# Antibody Fv design against an actinomycete PH domain-containing protein

The target was a PH domain-containing protein from Actinomycetes, possibly a single domain of it. The site combined its N-terminal loop with a helix near the C-terminus.

Target sequence: MAKNGPVYDRREQYDQIVSGLLDGERVIAVYDAIGAGTGFIGITDLRVIIQDKSFIGKKVALVSVPYSKISSVAVVSNKSFGGSFFSTSSIAVTAGTHVHEIEFRGSDKAHHVHNVVLWHITR

Starting Fv: VH: EVQLQQSGADLVKPGASVKLSCTASGFTSTIYYIHWVKQRPEQGLEWIGRIVPQKGDTKYDPKFQGKATITTDTSSNTAYLQLSSLTSEDTAVYYCASYTIFSWFSLDYWGQGTSVTVSS VL: DIQMTQSPASLSASVGETVTITCRASGNIENILAWYQQKQGKSPQLLVYSADLLADGVPSRFSGSGSGTQYSLKINSLQPEDFGSYYCQHMHNGRATFGGGTKLEIK

Here is the predicted structure of the unmutated complex.
Amino acid sequence: MAKNGPVYDRREQYDQIVSGLLDGERVIAVYDAIGAGTGFIGITDLRVIIQDKSFIGKKVALVSVPYSKISSVAVVSNKSFGGSFFSTSSIAVTAGTHVHEIEFRGSDKAHHVHNVVLWHITR
Amino acid sequence: EVQLQQSGADLVKPGASVKLSCTASGFTSTIYYIHWVKQRPEQGLEWIGRIVPQKGDTKYDPKFQGKATITTDTSSNTAYLQLSSLTSEDTAVYYCASYTIFSWFSLDYWGQGTSVTVSS
Amino acid sequence: DIQMTQSPASLSASVGETVTITCRASGNIENILAWYQQKQGKSPQLLVYSADLLADGVPSRFSGSGSGTQYSLKINSLQPEDFGSYYCQHMHNGRATFGGGTKLEIK
Repeated sequence: MAKNGPVYDRREQYDQIVSGLLDGERVIAVYDAIGAGTGFIGITDLRVIIQDKSFIGKKVALVSVPYSKISSVAVVSNKSFGGSFFSTSSIAVTAGTHVHEIEFRGSDKAHHVHNVVLWHITR
Repeated sequence: EVQLQQSGADLVKPGASVKLSCTASGFTSTIYYIHWVKQRPEQGLEWIGRIVPQKGDTKYDPKFQGKATITTDTSSNTAYLQLSSLTSEDTAVYYCASYTIFSWFSLDYWGQGTSVTVSS
Repeated sequence: DIQMTQSPASLSASVGETVTITCRASGNIENILAWYQQKQGKSPQLLVYSADLLADGVPSRFSGSGSGTQYSLKINSLQPEDFGSYYCQHMHNGRATFGGGTKLEIK
């Protein structure tokens, strides 16, 4: 049990996750994503929740991927121009034939998500 | 909830080594890192290093390379900090601290501290 | 490597006053910042995580704020139990970096 509440980037994103939680489900983190197509990612004790913004007409979806349906999780680091330090990182969550990719500024939040998912799928 | 219990105070001579312990209890399966922090009298907090208990991976601040060695015994949920070639600069309180995979970026749990006094 | 510069190093205040402690990072830390309180002779205790989220049990008179490289801890209506030392801390790749600390003393 975490000593503190969940960590989140934006209250409005956190509130969207909370509104759809199952009884007893606990939020671990809600992180803002960069790039087109994905708004944010939530991780709970049961699942990964991804805001998909790729629909035409400004429709958005919250996609739930239970840990039991995740076959792999990867971290991909993107080199900055000139080959200096990484400026972004992505995680890739594979469920069935579908791959969910979420991009983050920096590497720290991506690694947090990666390790929480890894912990849950290796138990 | 996680609790960290540290070993008792040590009075040691210059040039010797000391090995401090930090034993975790509670929801220990969620602990990802054990960190060690030094605090000299009337001074601030200095990060020494950390270990990933399940993997044994360590990382140290450059100032403590060669001075500190962090190890674990996963069967007893215990982490160790060994300090070698002790000098008066090593006189300090040493804390262990940890967090779970759920909080990641803050040190949620702290041991009570172990006082090490190096005197001739 | 990110460096954390905390100010002021010491601060005197009276019960009931409002105080602000600041922490500057040498680069953008994406709100990955925590604040700790350490009373004399005790272990540090977490007050704020993720720059502005209160740890469980921390009174609402404490608040964190900031973004990018500039962060602050504010204590409204200072109480006798609030005197002690305060530290900011950043975490990157498993490395914790502490600010130099602020000693808050009763005036």

All structures and outcomes here came from computation rather than measurement and may not reflect real binding. HC and LC denote the binder's heavy and light chains, and numbering runs sequentially along each chain.

At the start, HC CDR-H3 lay along the target's helix from D108 to W119 and also reached its N-terminus. The LC met target N4 through Y8, as well as target D108 and K109. Each step was made on the best design so far, the incumbent, and compared with it.

## 1. HC position 109

Replacing Y with I at HC position 109, in CDR-H3, appeared to leave predicted affinity far lower. The tyrosine had rested against target K3 and hydrogen-bonded to the backbone of target M1 and K3. Isoleucine has neither ring nor hydroxyl, but the variant could not be placed reliably, so the cause stayed uncertain.

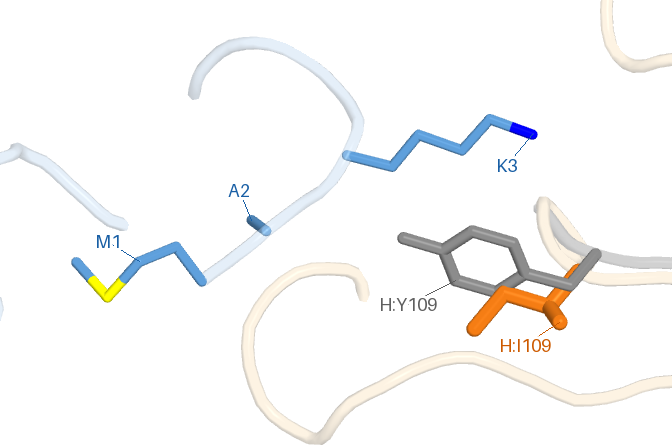
Y to I at HC position 109 beside target M1, A2 and K3, with the old side chain gray, the new one orange and target residues blue. Here and below, any dashes link polar atoms that lie close in one sampled model; some don't hold up in repeat predictions, and the text doesn't count them.

## 2. LC positions 53 and 92

With L to V at LC position 53 and H to F at LC position 92, modelled engagement was greatly reduced. LC L53, in CDR-L2, had lain against target V7 and Y8, while LC H92, in CDR-L3, had hydrogen-bonded to target D108. Valine is shorter and phenylalanine cannot make that bond. No dependable complex emerged, and neither replacement could be blamed separately.

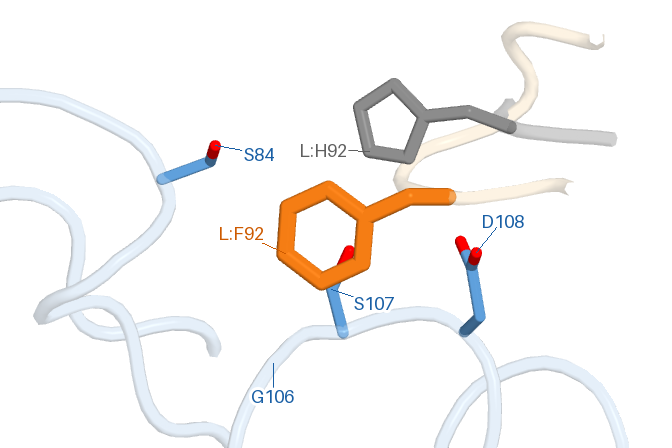
H to F at LC position 92, with target S84, G106, S107 and D108.

## 3. LC position 55

When A to Y was applied at LC position 55, expected binding went down sharply. The CDR-L2 alanine had only grazed target N4. The variant's placement was uncertain, though a large ring may simply not have fitted.

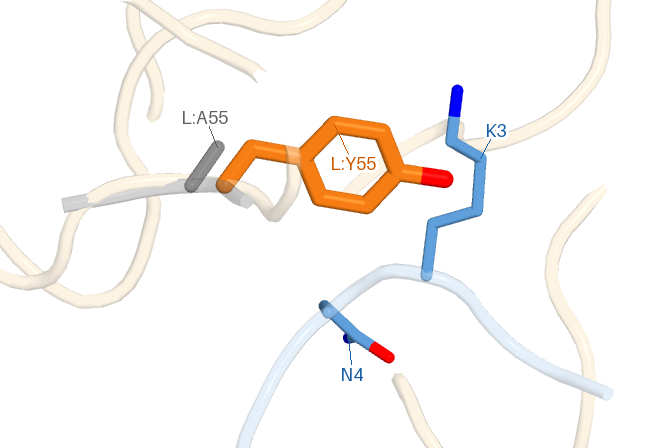
A to Y at LC position 55, with target K3 and N4.

## 4. HC positions 29 and 108

S to M at HC position 29, together with D to Q at HC position 108, greatly weakened predicted binding. HC S29, in CDR-H1, had brushed target W119. HC D108 had hydrogen-bonded to target N4 and, through its backbone, to target K3. Added bulk or lost charge might have mattered, but the pair gave no trustworthy structure to examine.

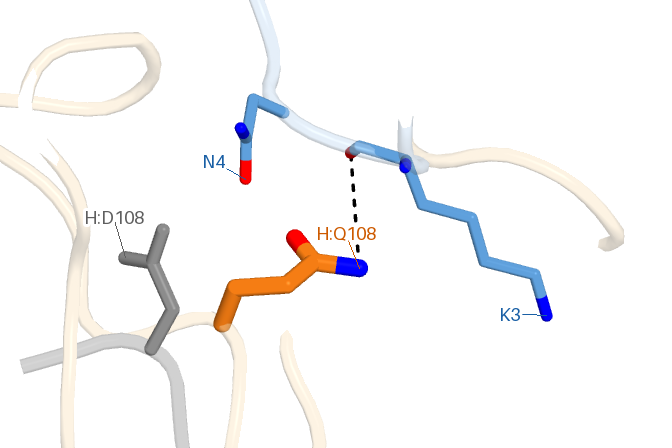
D to Q at HC position 108, with target K3 and N4.

## 5. LC position 92

H to D at LC position 92 gave a binder predicted to be far looser than the incumbent. A hydrogen-bond partner of target D108 became a side chain sharing its negative charge. Repulsion was plausible, although the binding geometry was unresolved.

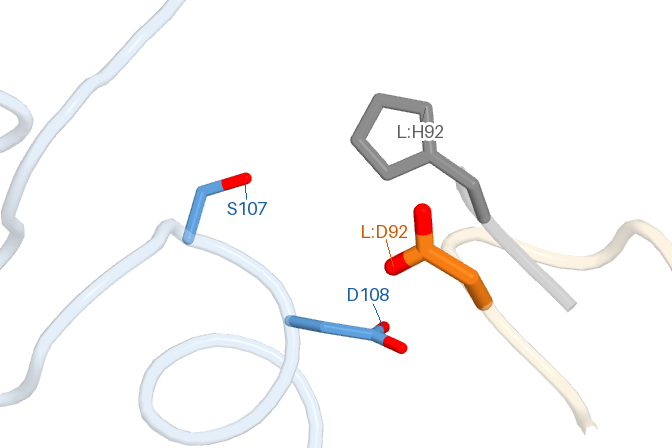
H to D at LC position 92, with target S107 and D108.

## 6. LC position 32

The variant with I to W at LC position 32 was expected to bind much worse. This CDR-L1 isoleucine had sat against target D108 and K109. Tryptophan perhaps crowded them, but no convincing arrangement was found.

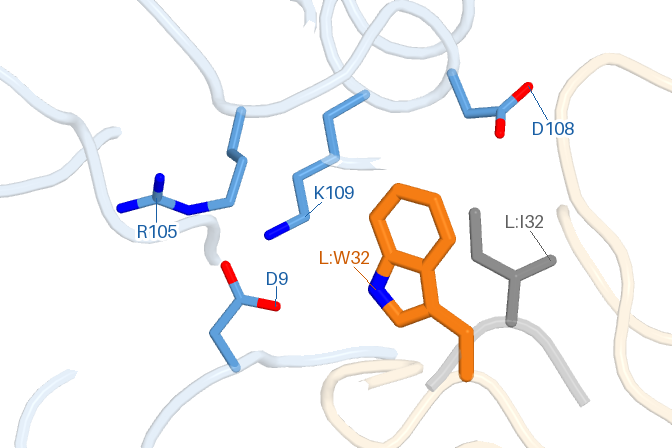
I to W at LC position 32, with target D9, R105, D108 and K109.

## 7. HC position 102 and LC position 91

F to Y at HC position 102 with M to Y at LC position 91 seemed to leave computed affinity far lower. HC F102 had occupied a hydrophobic patch at target I28 and W119, where a hydroxyl could be costly to bury. LC M91 had scarcely reached target D108. With no reliable complex, either replacement could have been responsible.

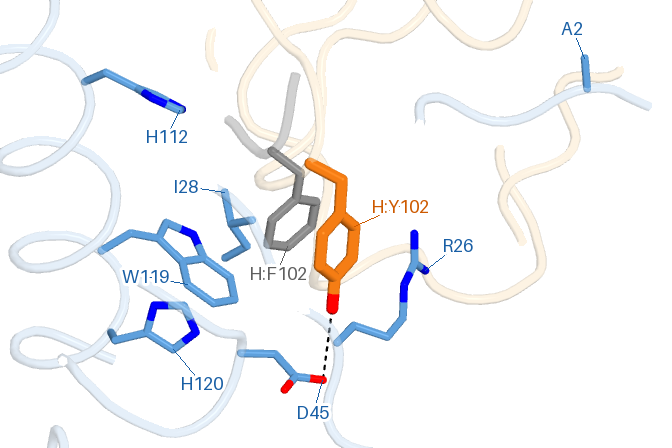
F to Y at HC position 102, with target residues including I28, H112, W119 and H120.

## 8. HC position 104 and LC position 92

Under W to F at HC position 104 and H to D at LC position 92, predicted engagement was much reduced. HC W104 had covered target H111, H112 and N115, and phenylalanine offers less surface. The variant's position was again uncertain. The LC replacement had already done this alone in step 5, so the smaller ring could not be judged.

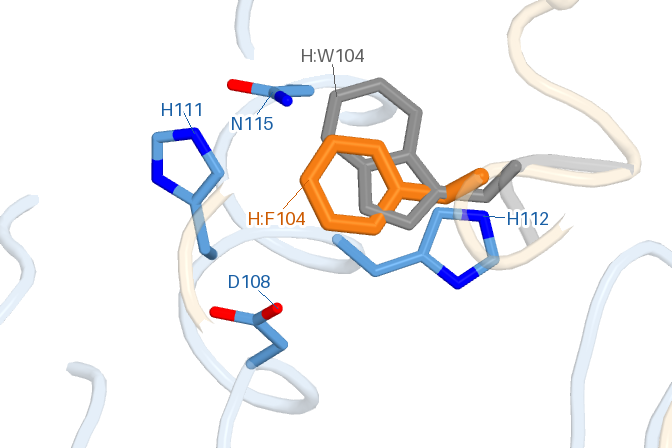
W to F at HC position 104, with target D108, H111, H112 and N115.

## 9. HC position 99

When Y to H was applied at HC position 99, modelled binding went up. Neither side chain touched the target consistently, but HC F102 gained contact with target A2, and LC S50 with target V7. The effect was probably indirect, perhaps through the shape of CDR-H3. This design became the incumbent.

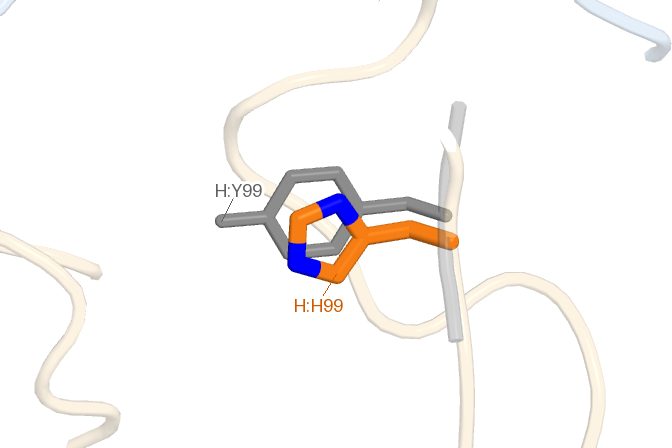
Y to H at HC position 99, with no target residue near enough to draw.

## 10. HC position 109 and LC position 92

Y to L at HC position 109, combined with H to N at LC position 92, substantially weakened expected binding. The leucine lost tyrosine's contact with target K3, and the asparagine only skimmed target D108, without histidine's hydrogen bond. Gains elsewhere, including a hydrogen bond from LC S50 to the target P6 backbone, apparently did not compensate. The two effects could not be separated.

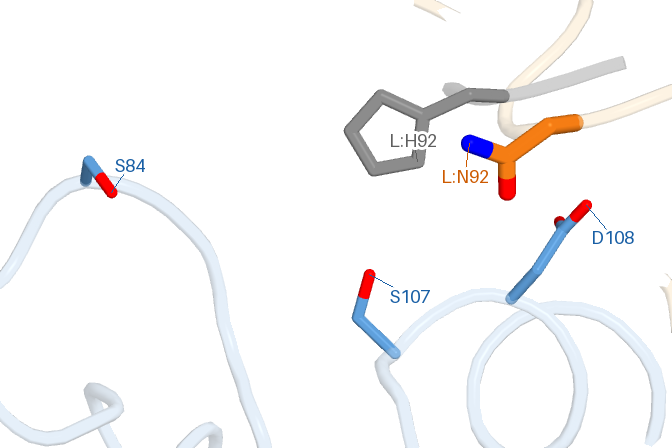
H to N at LC position 92, with target S84, S107 and D108.

## 11. HC position 101

I to T at HC position 101 was predicted to be looser than the incumbent. The backbone hydrogen bond to target H112 survived, but the side chain now leaned on target N115 instead of W119. Smaller, more polar threonine presumably gave up useful hydrophobic contact with the indole.

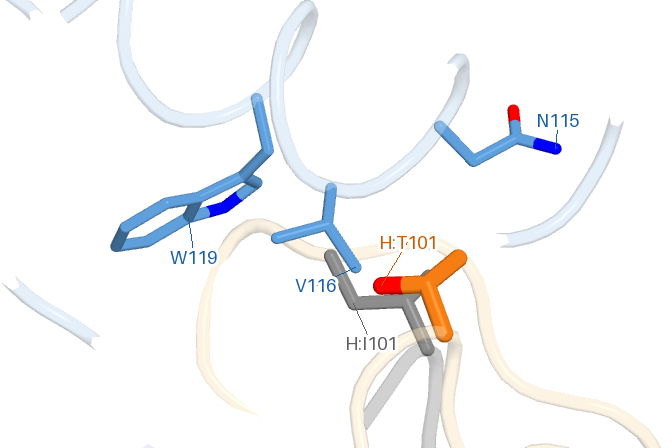
I to T at HC position 101, with target N115, V116 and W119.

## 12. HC position 109

The variant with Y to D at HC position 109 bound far worse in the prediction. Aspartate traded tyrosine's packing on target K3 for a salt bridge, and HC D108 regained a hydrogen bond to target N4. An exposed charge pair may have been worth less than the ring, which might also have supported the loop.

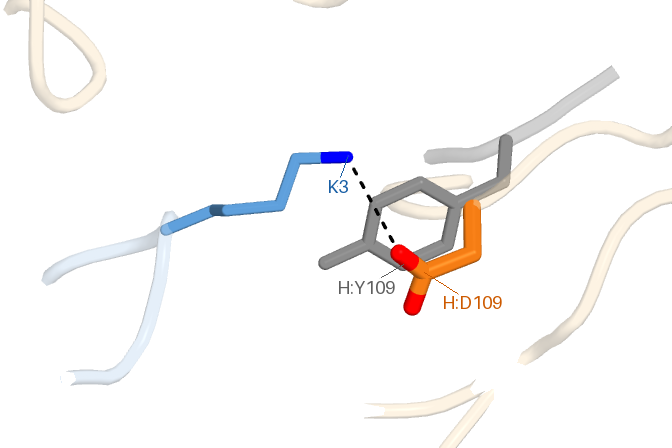
Y to D at HC position 109, with target K3.

## 13. LC position 49

Y to R at LC position 49, in the framework, appeared to leave predicted affinity higher. Tyrosine had contacted target N4, G5 and V7 and hydrogen-bonded to the backbone of target G5 and P6. Arginine kept only packing on target G5, so local contacts did not explain the gain.

Elsewhere, HC I101 reached target N115 and LC S50 reached target Y8, while LC E30 neared the like-charged target D9. HC F102 lost its packing on target A2, as did HC Y109 on target K3. The interface may have settled better overall. This became the incumbent, retaining HC H99.

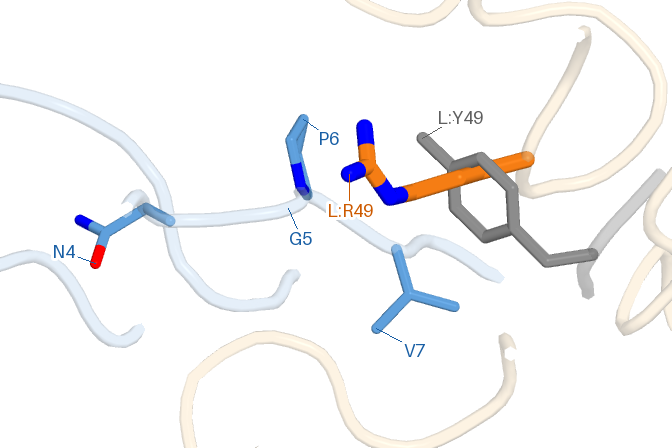
Y to R at LC position 49, with target N4, G5, P6 and V7.

## 14. HC position 109 and LC position 53

With Y to E at HC position 109 and L to R at LC position 53, computed engagement was sharply reduced. Glutamate formed a salt bridge with target K3, which tyrosine now barely reached. Arginine hydrogen-bonded to target Y8 but gave up leucine's contacts with target P6 and Y14.

The binder also shifted. Despite some new contacts, HC F102 lost target N4 and its backbone bond to target G5, and HC F105 lost target V7. These losses may have outweighed the polar gains, though neither replacement was isolated.

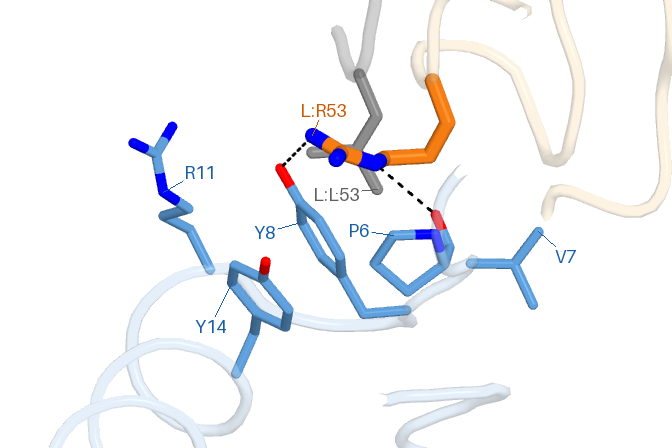
L to R at LC position 53, with target P6, V7, Y8, R11 and Y14.

## 15. LC positions 92 and 94

When H to K at LC position 92 and G to D at LC position 94 were applied together, predicted binding rose. Both original residues had only marginal contact with target D108. Lysine remained marginal, and aspartate brought a like charge close to it. The contacts did not explain the improvement, and neither replacement could take sole credit. Both were carried forward.

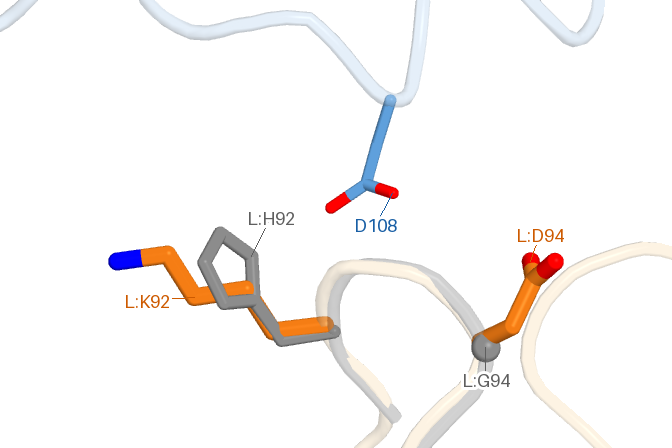
H to K at LC position 92 and G to D at LC position 94, with target D108.

## Final design

The step 15 design was the best overall, with a confidently modelled interface and far better predicted binding than the start. It carried Y to H at HC position 99 and, in the LC, Y to R at position 49, H to K at position 92 and G to D at position 94.

Final Fv: VH: EVQLQQSGADLVKPGASVKLSCTASGFTSTIYYIHWVKQRPEQGLEWIGRIVPQKGDTKYDPKFQGKATITTDTSSNTAYLQLSSLTSEDTAVYYCASHTIFSWFSLDYWGQGTSVTVSS VL: DIQMTQSPASLSASVGETVTITCRASGNIENILAWYQQKQGKSPQLLVRSADLLADGVPSRFSGSGSGTQYSLKINSLQPEDFGSYYCQHMKNDRATFGGGTKLEIK

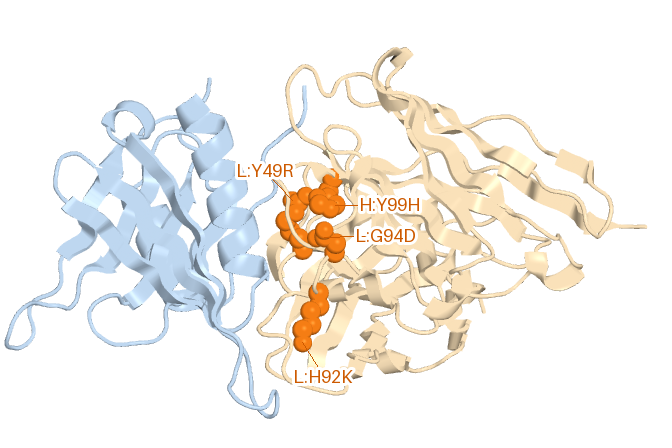
The final complex, with the target pale blue, the binder pale orange and side chains differing from the start as orange spheres.

## What the target wanted

The predictions favored a hydrophobic CDR-H3 against the target's helix. HC I101 covered target V116 and W119, HC F102 lay on target I28, W119 and H120, HC W104 met target H111 and H112, and HC F105 met target V7 and Y31. Of these, only position 101 was tested alone, and isoleucine was preferred over threonine.

At the target's N-terminal end, the favored design placed hydrophobic LC L53 on target P6, Y8 and Y14, with LC R49 on target G5 and P6. Acidic LC E30, D52 and D56 paired with target K109, R11 and K3, respectively, though none was varied. Histidine was preferred to tyrosine at HC position 99, and LC K92 and D94 were supported only as a pair.

The predictions argued against large aromatics at LC positions 32 and 55, and against aspartate at LC position 92. They also favored keeping HC Y109: every variant that replaced it fared far worse, even those that gained a salt bridge to target K3.